Scientist: The target is PHIKZ186: MSIETTKKFIETHNLNEKVSMSDAGVFEIPDGLFEEVVLQPAGVTAEQYAQVHEGAGQLAAAVSYVFAEKAAPYMKENESIAELGYSYNAGGATVSGIIDRSGALVTVVDTKYKSSAMTDVVESVASFFEDVNS

The starting nanobody, numbered sequentially along its chain, is: QVQLVESGGGSVQAGGSLRLSCAASGSGLRFNIMGWYRQAPGKQRELVAAINSGGGTNYADFVKGRFTISRDNAKNTVYLQMNSLKPEDTAVYYCKAYVSPDGSPGVFKSYWGQGTQVTVSS

Backbone model:
């Protein structure tokens, strides 16, 4: 139920097409994604970034969701990989995440970008991993 | 290869403080995420805190407000300042690092330290 806001955000910004998992296991996040999705719609410069905390939190949650969704099939096909991670820059801050083969997601973000959306994502993504170890 | 060396553990009275350090070494390292886990007798290893290269953090609910994780990127060292210690904090504390040692983007290899004992007496 509460994950629906994140799913709508993913659809609105076409994130499934913009971010991808490479054959090498790299989660590719295009340069400028934060600027495109958060800053430009808010009408702010990078110097004013601290004023758009809601959008930053929404993007971090959305990226983490898509990451987990794409990581699961990659780990199913690559049984030796115990953990995958991602990282990107958000206007001078770094957003990171790590997931294991059980779907236990740990996100590492500045406290000011933490959100209930991220909590909902962390609690939801294990379902993608139900068949990863079968 | 990556080597993690913890220090700063020991015995302290309840209400006391300790500062743990974990120095990482190895050639060509890029440390994306470092953190601390702990394992009490008879329990599974659990996350205490993690920090990324930009200073973002994750704290387990049980330690919020009492512990602070920090890092010195120039030294590849992470610290855990532990205040208001309780007997329930007694455990072996392990440093963990997630590293891209071969330049492979996005696929981290993880490494554990050998652990440092923290004992909190009533």

Colleague: Every structure here is predicted, and every binding outcome is computed from those structures rather than measured.

Scientist: What does N52→Y do in the binder's CDR2?

Colleague: It is predicted to be strongly deleterious. N52 hydrogen-bonds to target S96 and the backbone of T94 and V108, and packs against all three. The mutant cannot be placed reliably, which suggests that tyrosine is too bulky for this polar network.

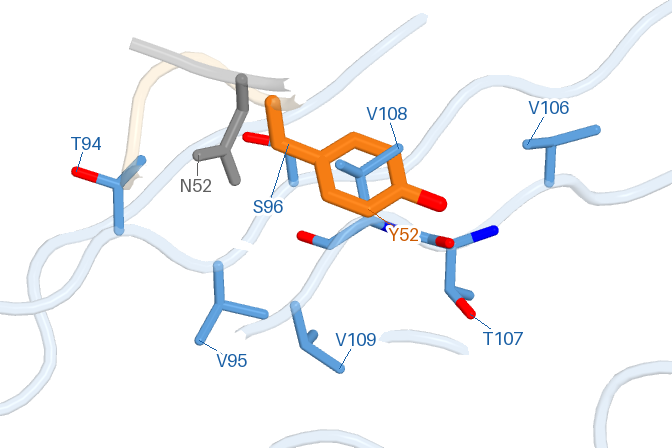
N52→Y laid onto the earlier pose near target T94, S96 and V108, with the old side chain gray, the new one orange and the target blue. Here and below, any dashes link polar atoms that lie close in one sampled model; the text counts only contacts that most of the models share.

Scientist: And F108→W, in CDR3?

Colleague: Computed binding goes up sharply, and this becomes the template. Phenylalanine lies against target G85 and I98, whereas tryptophan covers G85, Y86 and S87. The larger ring probably suits the open strand surface around a glycine. The gain comes despite binder G106 losing its backbone bond to target G85, and binder N52 its packing against target S96.

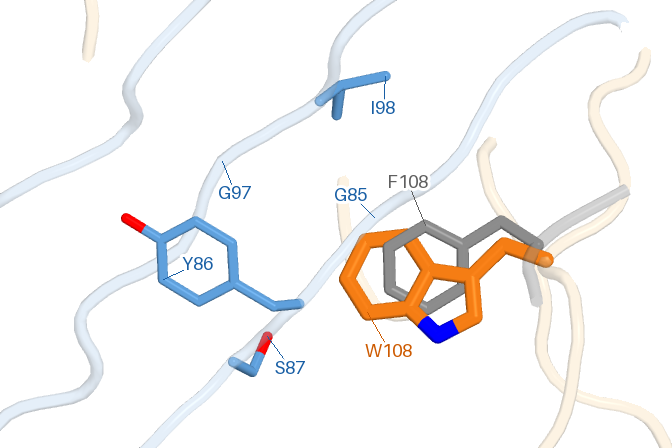
F108→W beside target G85, Y86, S87 and I98.

Scientist: What about its neighbour, K109→Y?

Colleague: Computed binding goes down on this template. Neither side chain keeps hold of the target, so the contacts don't explain it.

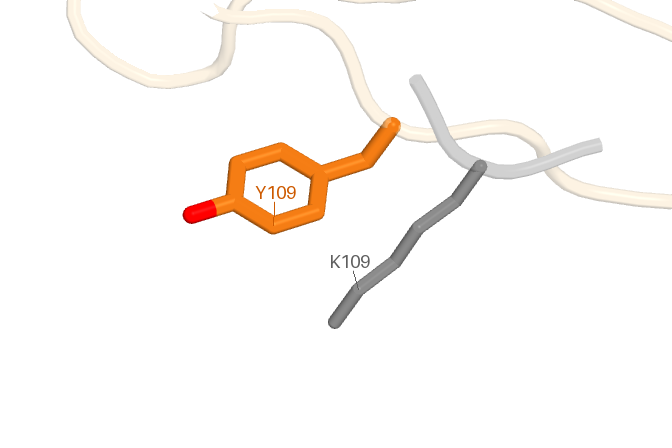
K109→Y, with no target residue near enough to draw.

Scientist: How does Y98→I in CDR3 fare?

Colleague: The predicted effect is strongly deleterious. Tyrosine hydrogen-bonds to target E83 and rests against both E83 and I98. Isoleucine keeps only the contact with target I98, perhaps because a short, branched chain cannot span what a ring does.

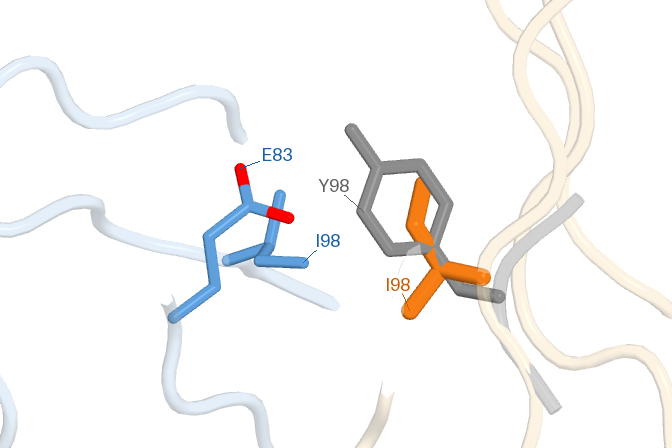
Y98→I beside target E83 and I98.

Scientist: Suppose N52→I, G56→M, T57→Y and Y98→F come together?

Colleague: Computed binding falls steeply, and no dependable pose emerges. In the template, binder G56 grazes target V108 to D110, and binder T57 pairs backbones with target V109. Isoleucine cannot make N52's side-chain hydrogen bonds, a plausible cost, but no change is isolated here.

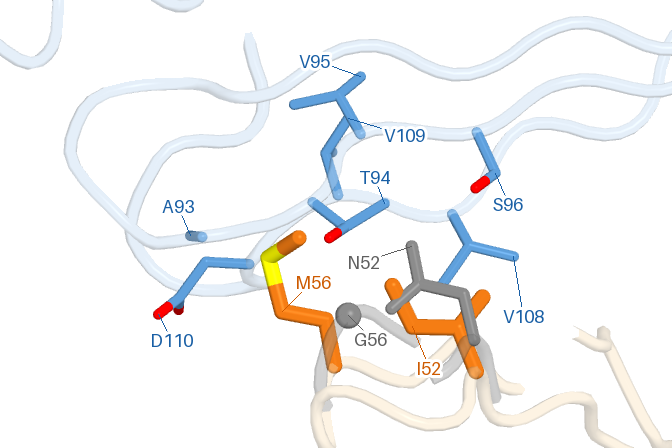
N52→I and G56→M near target T94, S96, V108 and D110.

Scientist: What does G56→L do alone?

Colleague: It is predicted to be highly deleterious. Leucine presses against target V108, V109 and D110, which glycine only brushes. However, binder T57 and N52 lose their bonds to the backbone of target V109 and V108 respectively, and binder I33 leaves target I98. The added bulk seems to push CDR2 off the strand.

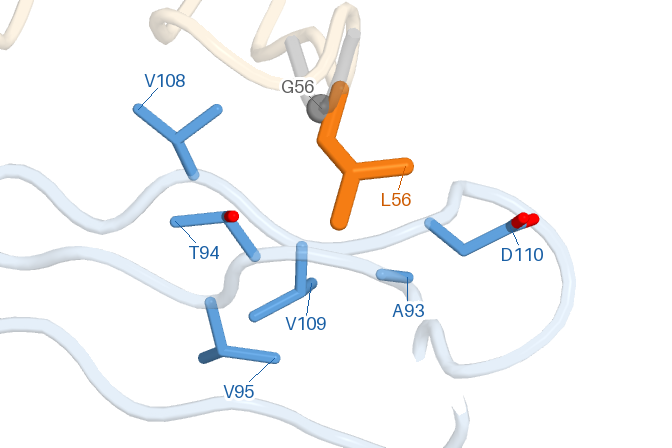
G56→L beside target V108, V109 and D110.

Scientist: And N32→L, in CDR1?

Colleague: Computed binding drops. Asparagine has no lasting contact, while leucine reaches target G85 and I98, and binder I33 gains target G97. Meanwhile binder V107 loses target L84, and binder W108 loses target Y86. Leucine may be competing with CDR3 for the same surface.

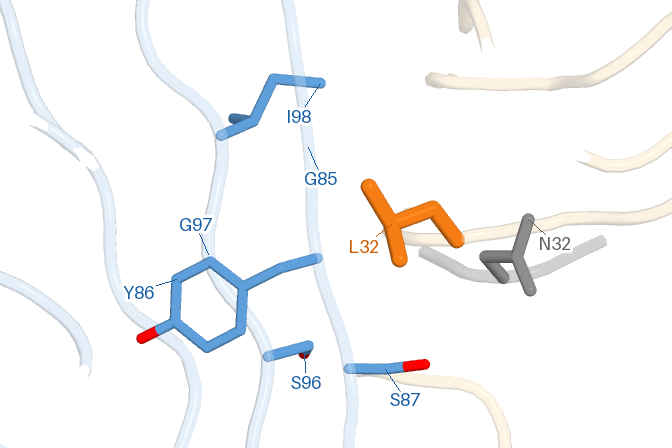
N32→L near target G85, Y86 and I98.

Scientist: What happens with G56→D?

Colleague: A large fall in computed binding. Aspartate packs against target V109 and D110, bringing two negative charges together. As with leucine, the backbone bond between binder T57 and target V109 disappears, so crowding is the likely shared problem, with repulsion added here.

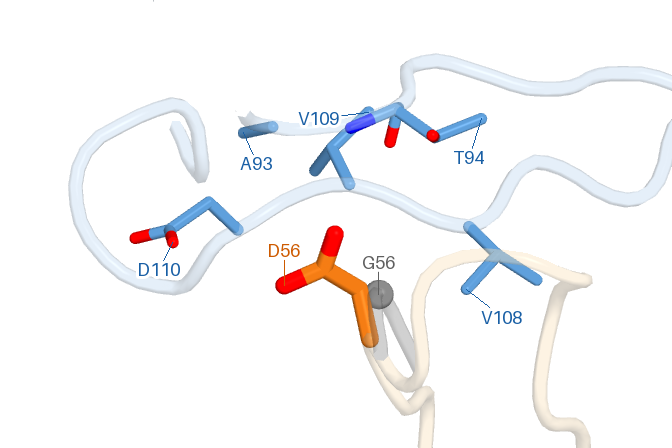
G56→D beside target V109 and D110.

Scientist: How about the nearby G54→H?

Colleague: That mutant is predicted to be strongly deleterious. Glycine only skims target T94. Histidine packs against it and adds a hydrogen bond, but binder N52 loses its own packing there. The loop may need glycine's small size or backbone freedom.

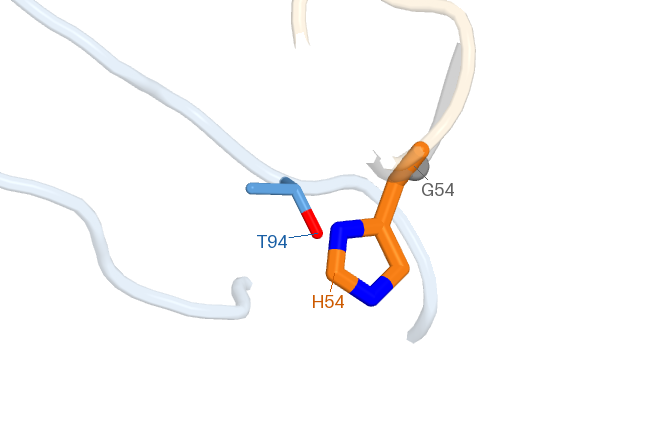
G54→H beside target T94.

Scientist: What of G56→A, Y98→W, G106→D and S110→A combined?

Colleague: Computed binding goes far down, leaving no trustworthy pose. In the template both glycines touch the target lightly, while binder Y98 and S110 hydrogen-bond to target E83. The mutant removes both hydroxyls and enlarges both glycines, so the blame cannot be assigned.

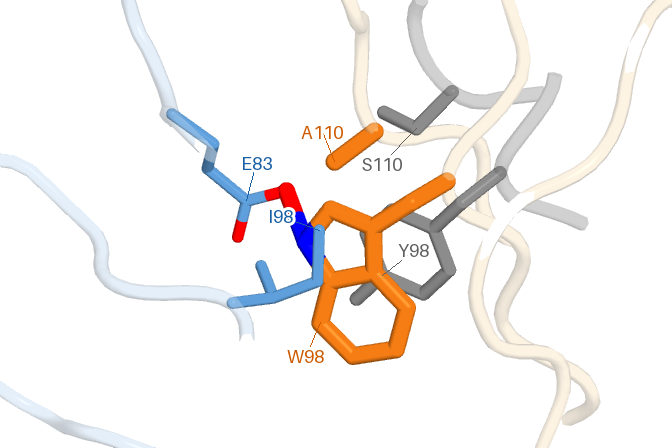
Y98→W and S110→A near target E83 and I98.

Scientist: And W108→S?

Colleague: Strongly deleterious, by prediction. The ring's coverage of target G85, Y86 and S87 gives way to a faint touch on E83, and binder V107 loses target L84. Binder Y98 picks up target G85 and binder I33 picks up target G97, apparently too little to replace the ring.

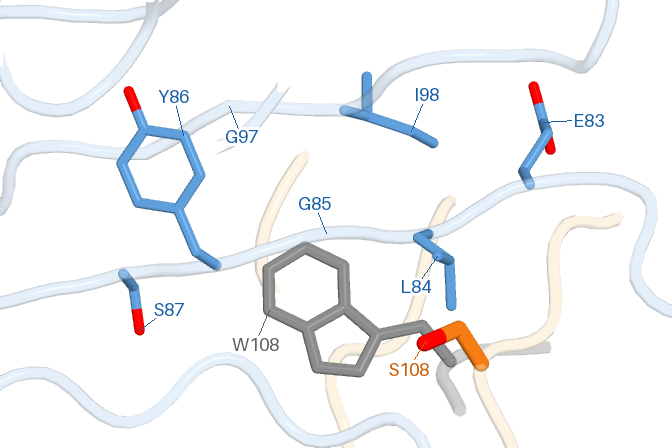
W108→S near target E83, G85, Y86 and S87.

Scientist: What does K96→H do at the base of CDR3?

Colleague: Computed binding drops sharply. Lysine forms a salt bridge with target E83, and the mutant's placement is uncertain. Histidine is shorter and mostly uncharged, so it probably cannot sustain that pairing.

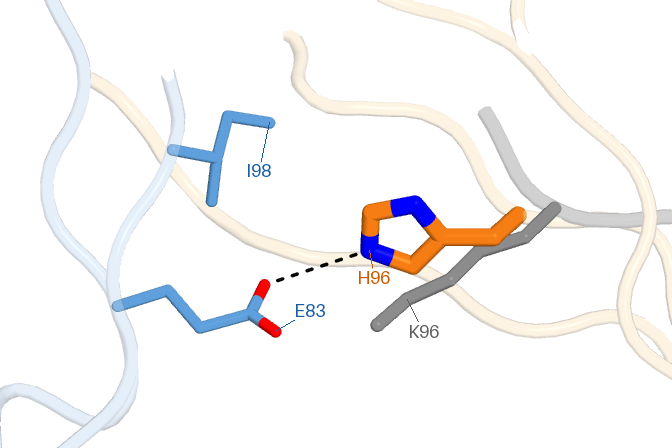
K96→H near target E83 and I98.

Scientist: Take I33→T, T57→V, Y98→N and P105→T together.

Colleague: The set is predicted to be highly deleterious, with no reliable pose to inspect. In the template, binder I33 sits against target S96, I98 and V108, and binder P105 grazes target V26. Smaller, polar residues at 33 and 98 could erode the packing, though the individual effects are unresolved.

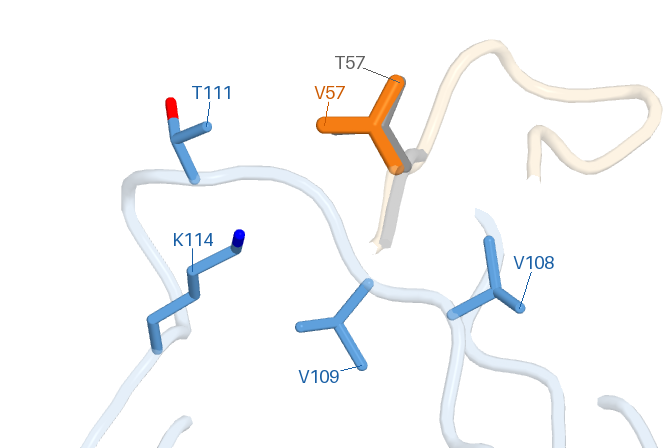
T57→V near target V108, V109 and K114.

Scientist: What about Y98→F by itself?

Colleague: It is predicted to be neutral, and the template stays. Phenylalanine gives up target E83 but keeps I98 and adds L84 and G85. Binder N32 gains hydrogen bonds to target Y86 and S96, while binder V107 and W108 shed some packing. Set beside the isoleucine mutant, this suggests that the ring matters more than the hydroxyl.

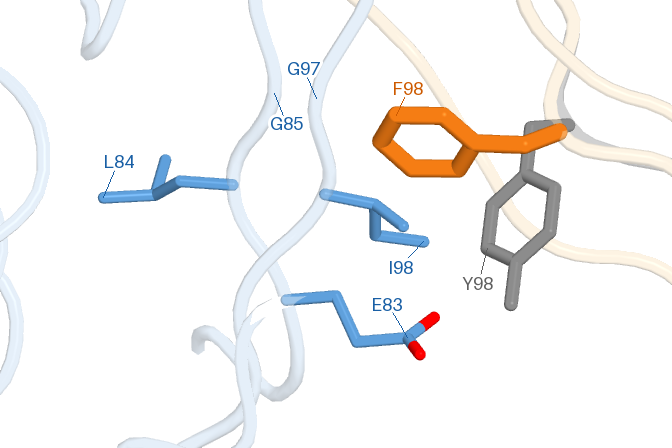
Y98→F beside target E83, L84, G85 and I98.

Scientist: And L29→F, P101→R, D102→R and S104→G as a group?

Colleague: Computed binding goes up, and all four enter the template. None of these positions contacts the target steadily, before or after. Binder N58 gains packing against target V106, while binder I33 and V107 lose target I98 and L84 respectively. Loop shape or charge might contribute, but the contacts give no clear explanation and single out no change.

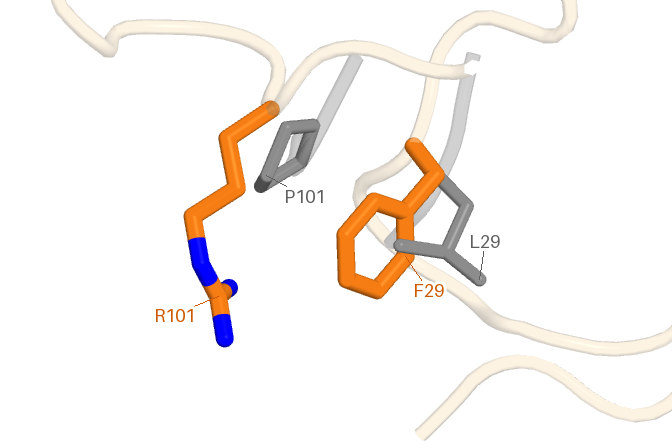
L29→F and P101→R, with no target residue near enough to draw.

Scientist: How does W108→S fare on this template?

Colleague: Computed binding falls a long way. Tryptophan here covers target G85, Y86 and I98, whereas serine hardly reaches E83. Binder I33 regains target I98, yet the large ring appears necessary in both backgrounds.

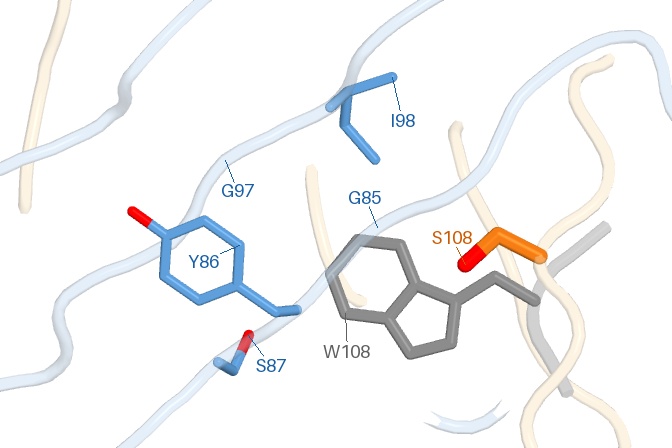
W108→S near target G85, Y86 and I98.

Scientist: And K109→Y on this template?

Colleague: Here it is predicted to be beneficial, and it is kept. Neither residue has a stable target contact, so the reversal is unexplained at the interface. Its effect seems to depend on the CDR1 and CDR3 changes now present.

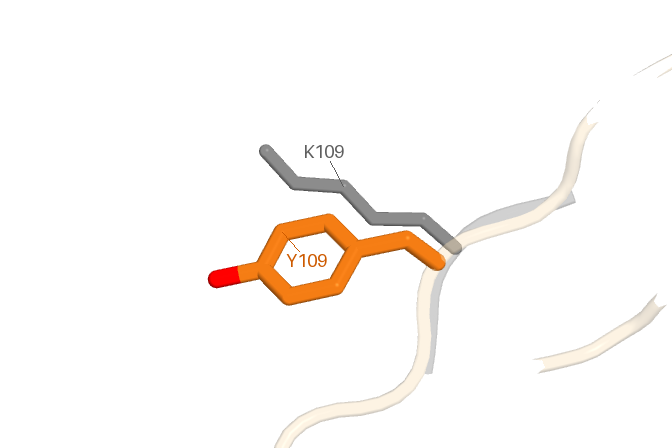
K109→Y, with no target residue within drawing range.

Scientist: Which design comes out best overall?

Colleague: The one carrying L29→F, P101→R, D102→R, S104→G, F108→W and K109→Y. Its computed binding is far above the start's, and its interface is confidently predicted: QVQLVESGGGSVQAGGSLRLSCAASGSGFRFNIMGWYRQAPGKQRELVAAINSGGGTNYADFVKGRFTISRDNAKNTVYLQMNSLKPEDTAVYYCKAYVSRRGGPGVWYSYWGQGTQVTVSS

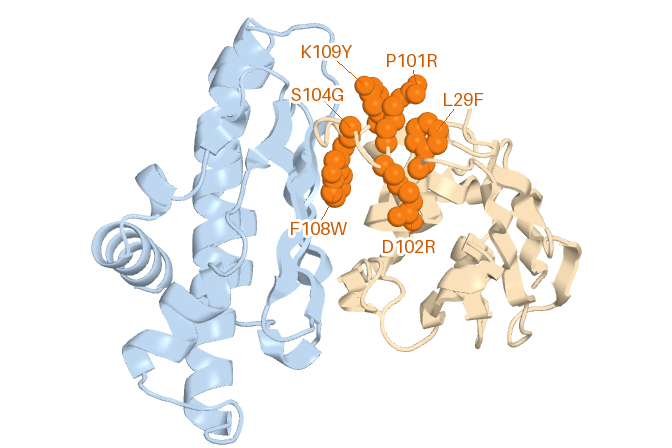
The whole final complex, with the target pale blue, the binder pale orange and side chains that differ from the start as orange spheres.

Scientist: So what does this target want from a binder?

Colleague: The predictions favor a large aromatic at binder 108, with tryptophan lying over target G85 and Y86. Around target E83, they favor the binder's positively charged K96 and a tyrosine or phenylalanine ring at 98, with S110 supplying a hydrogen bond.

In CDR2, they favor the small, polar N52 bonding to target T94, S96 and V108, and glycines at binder 54 and 56. Binder T57 and N58 hold the backbone of target V109 and T107, while the binder's hydrophobic I33 and L47 meet target V108 and V106.

They disfavor bulk at binder 52, 54 or 56, an acid beside target D110, leucine at binder 32, and loss of the salt bridge or either ring. Changes away from the interface can raise computed binding, but need judging on each template.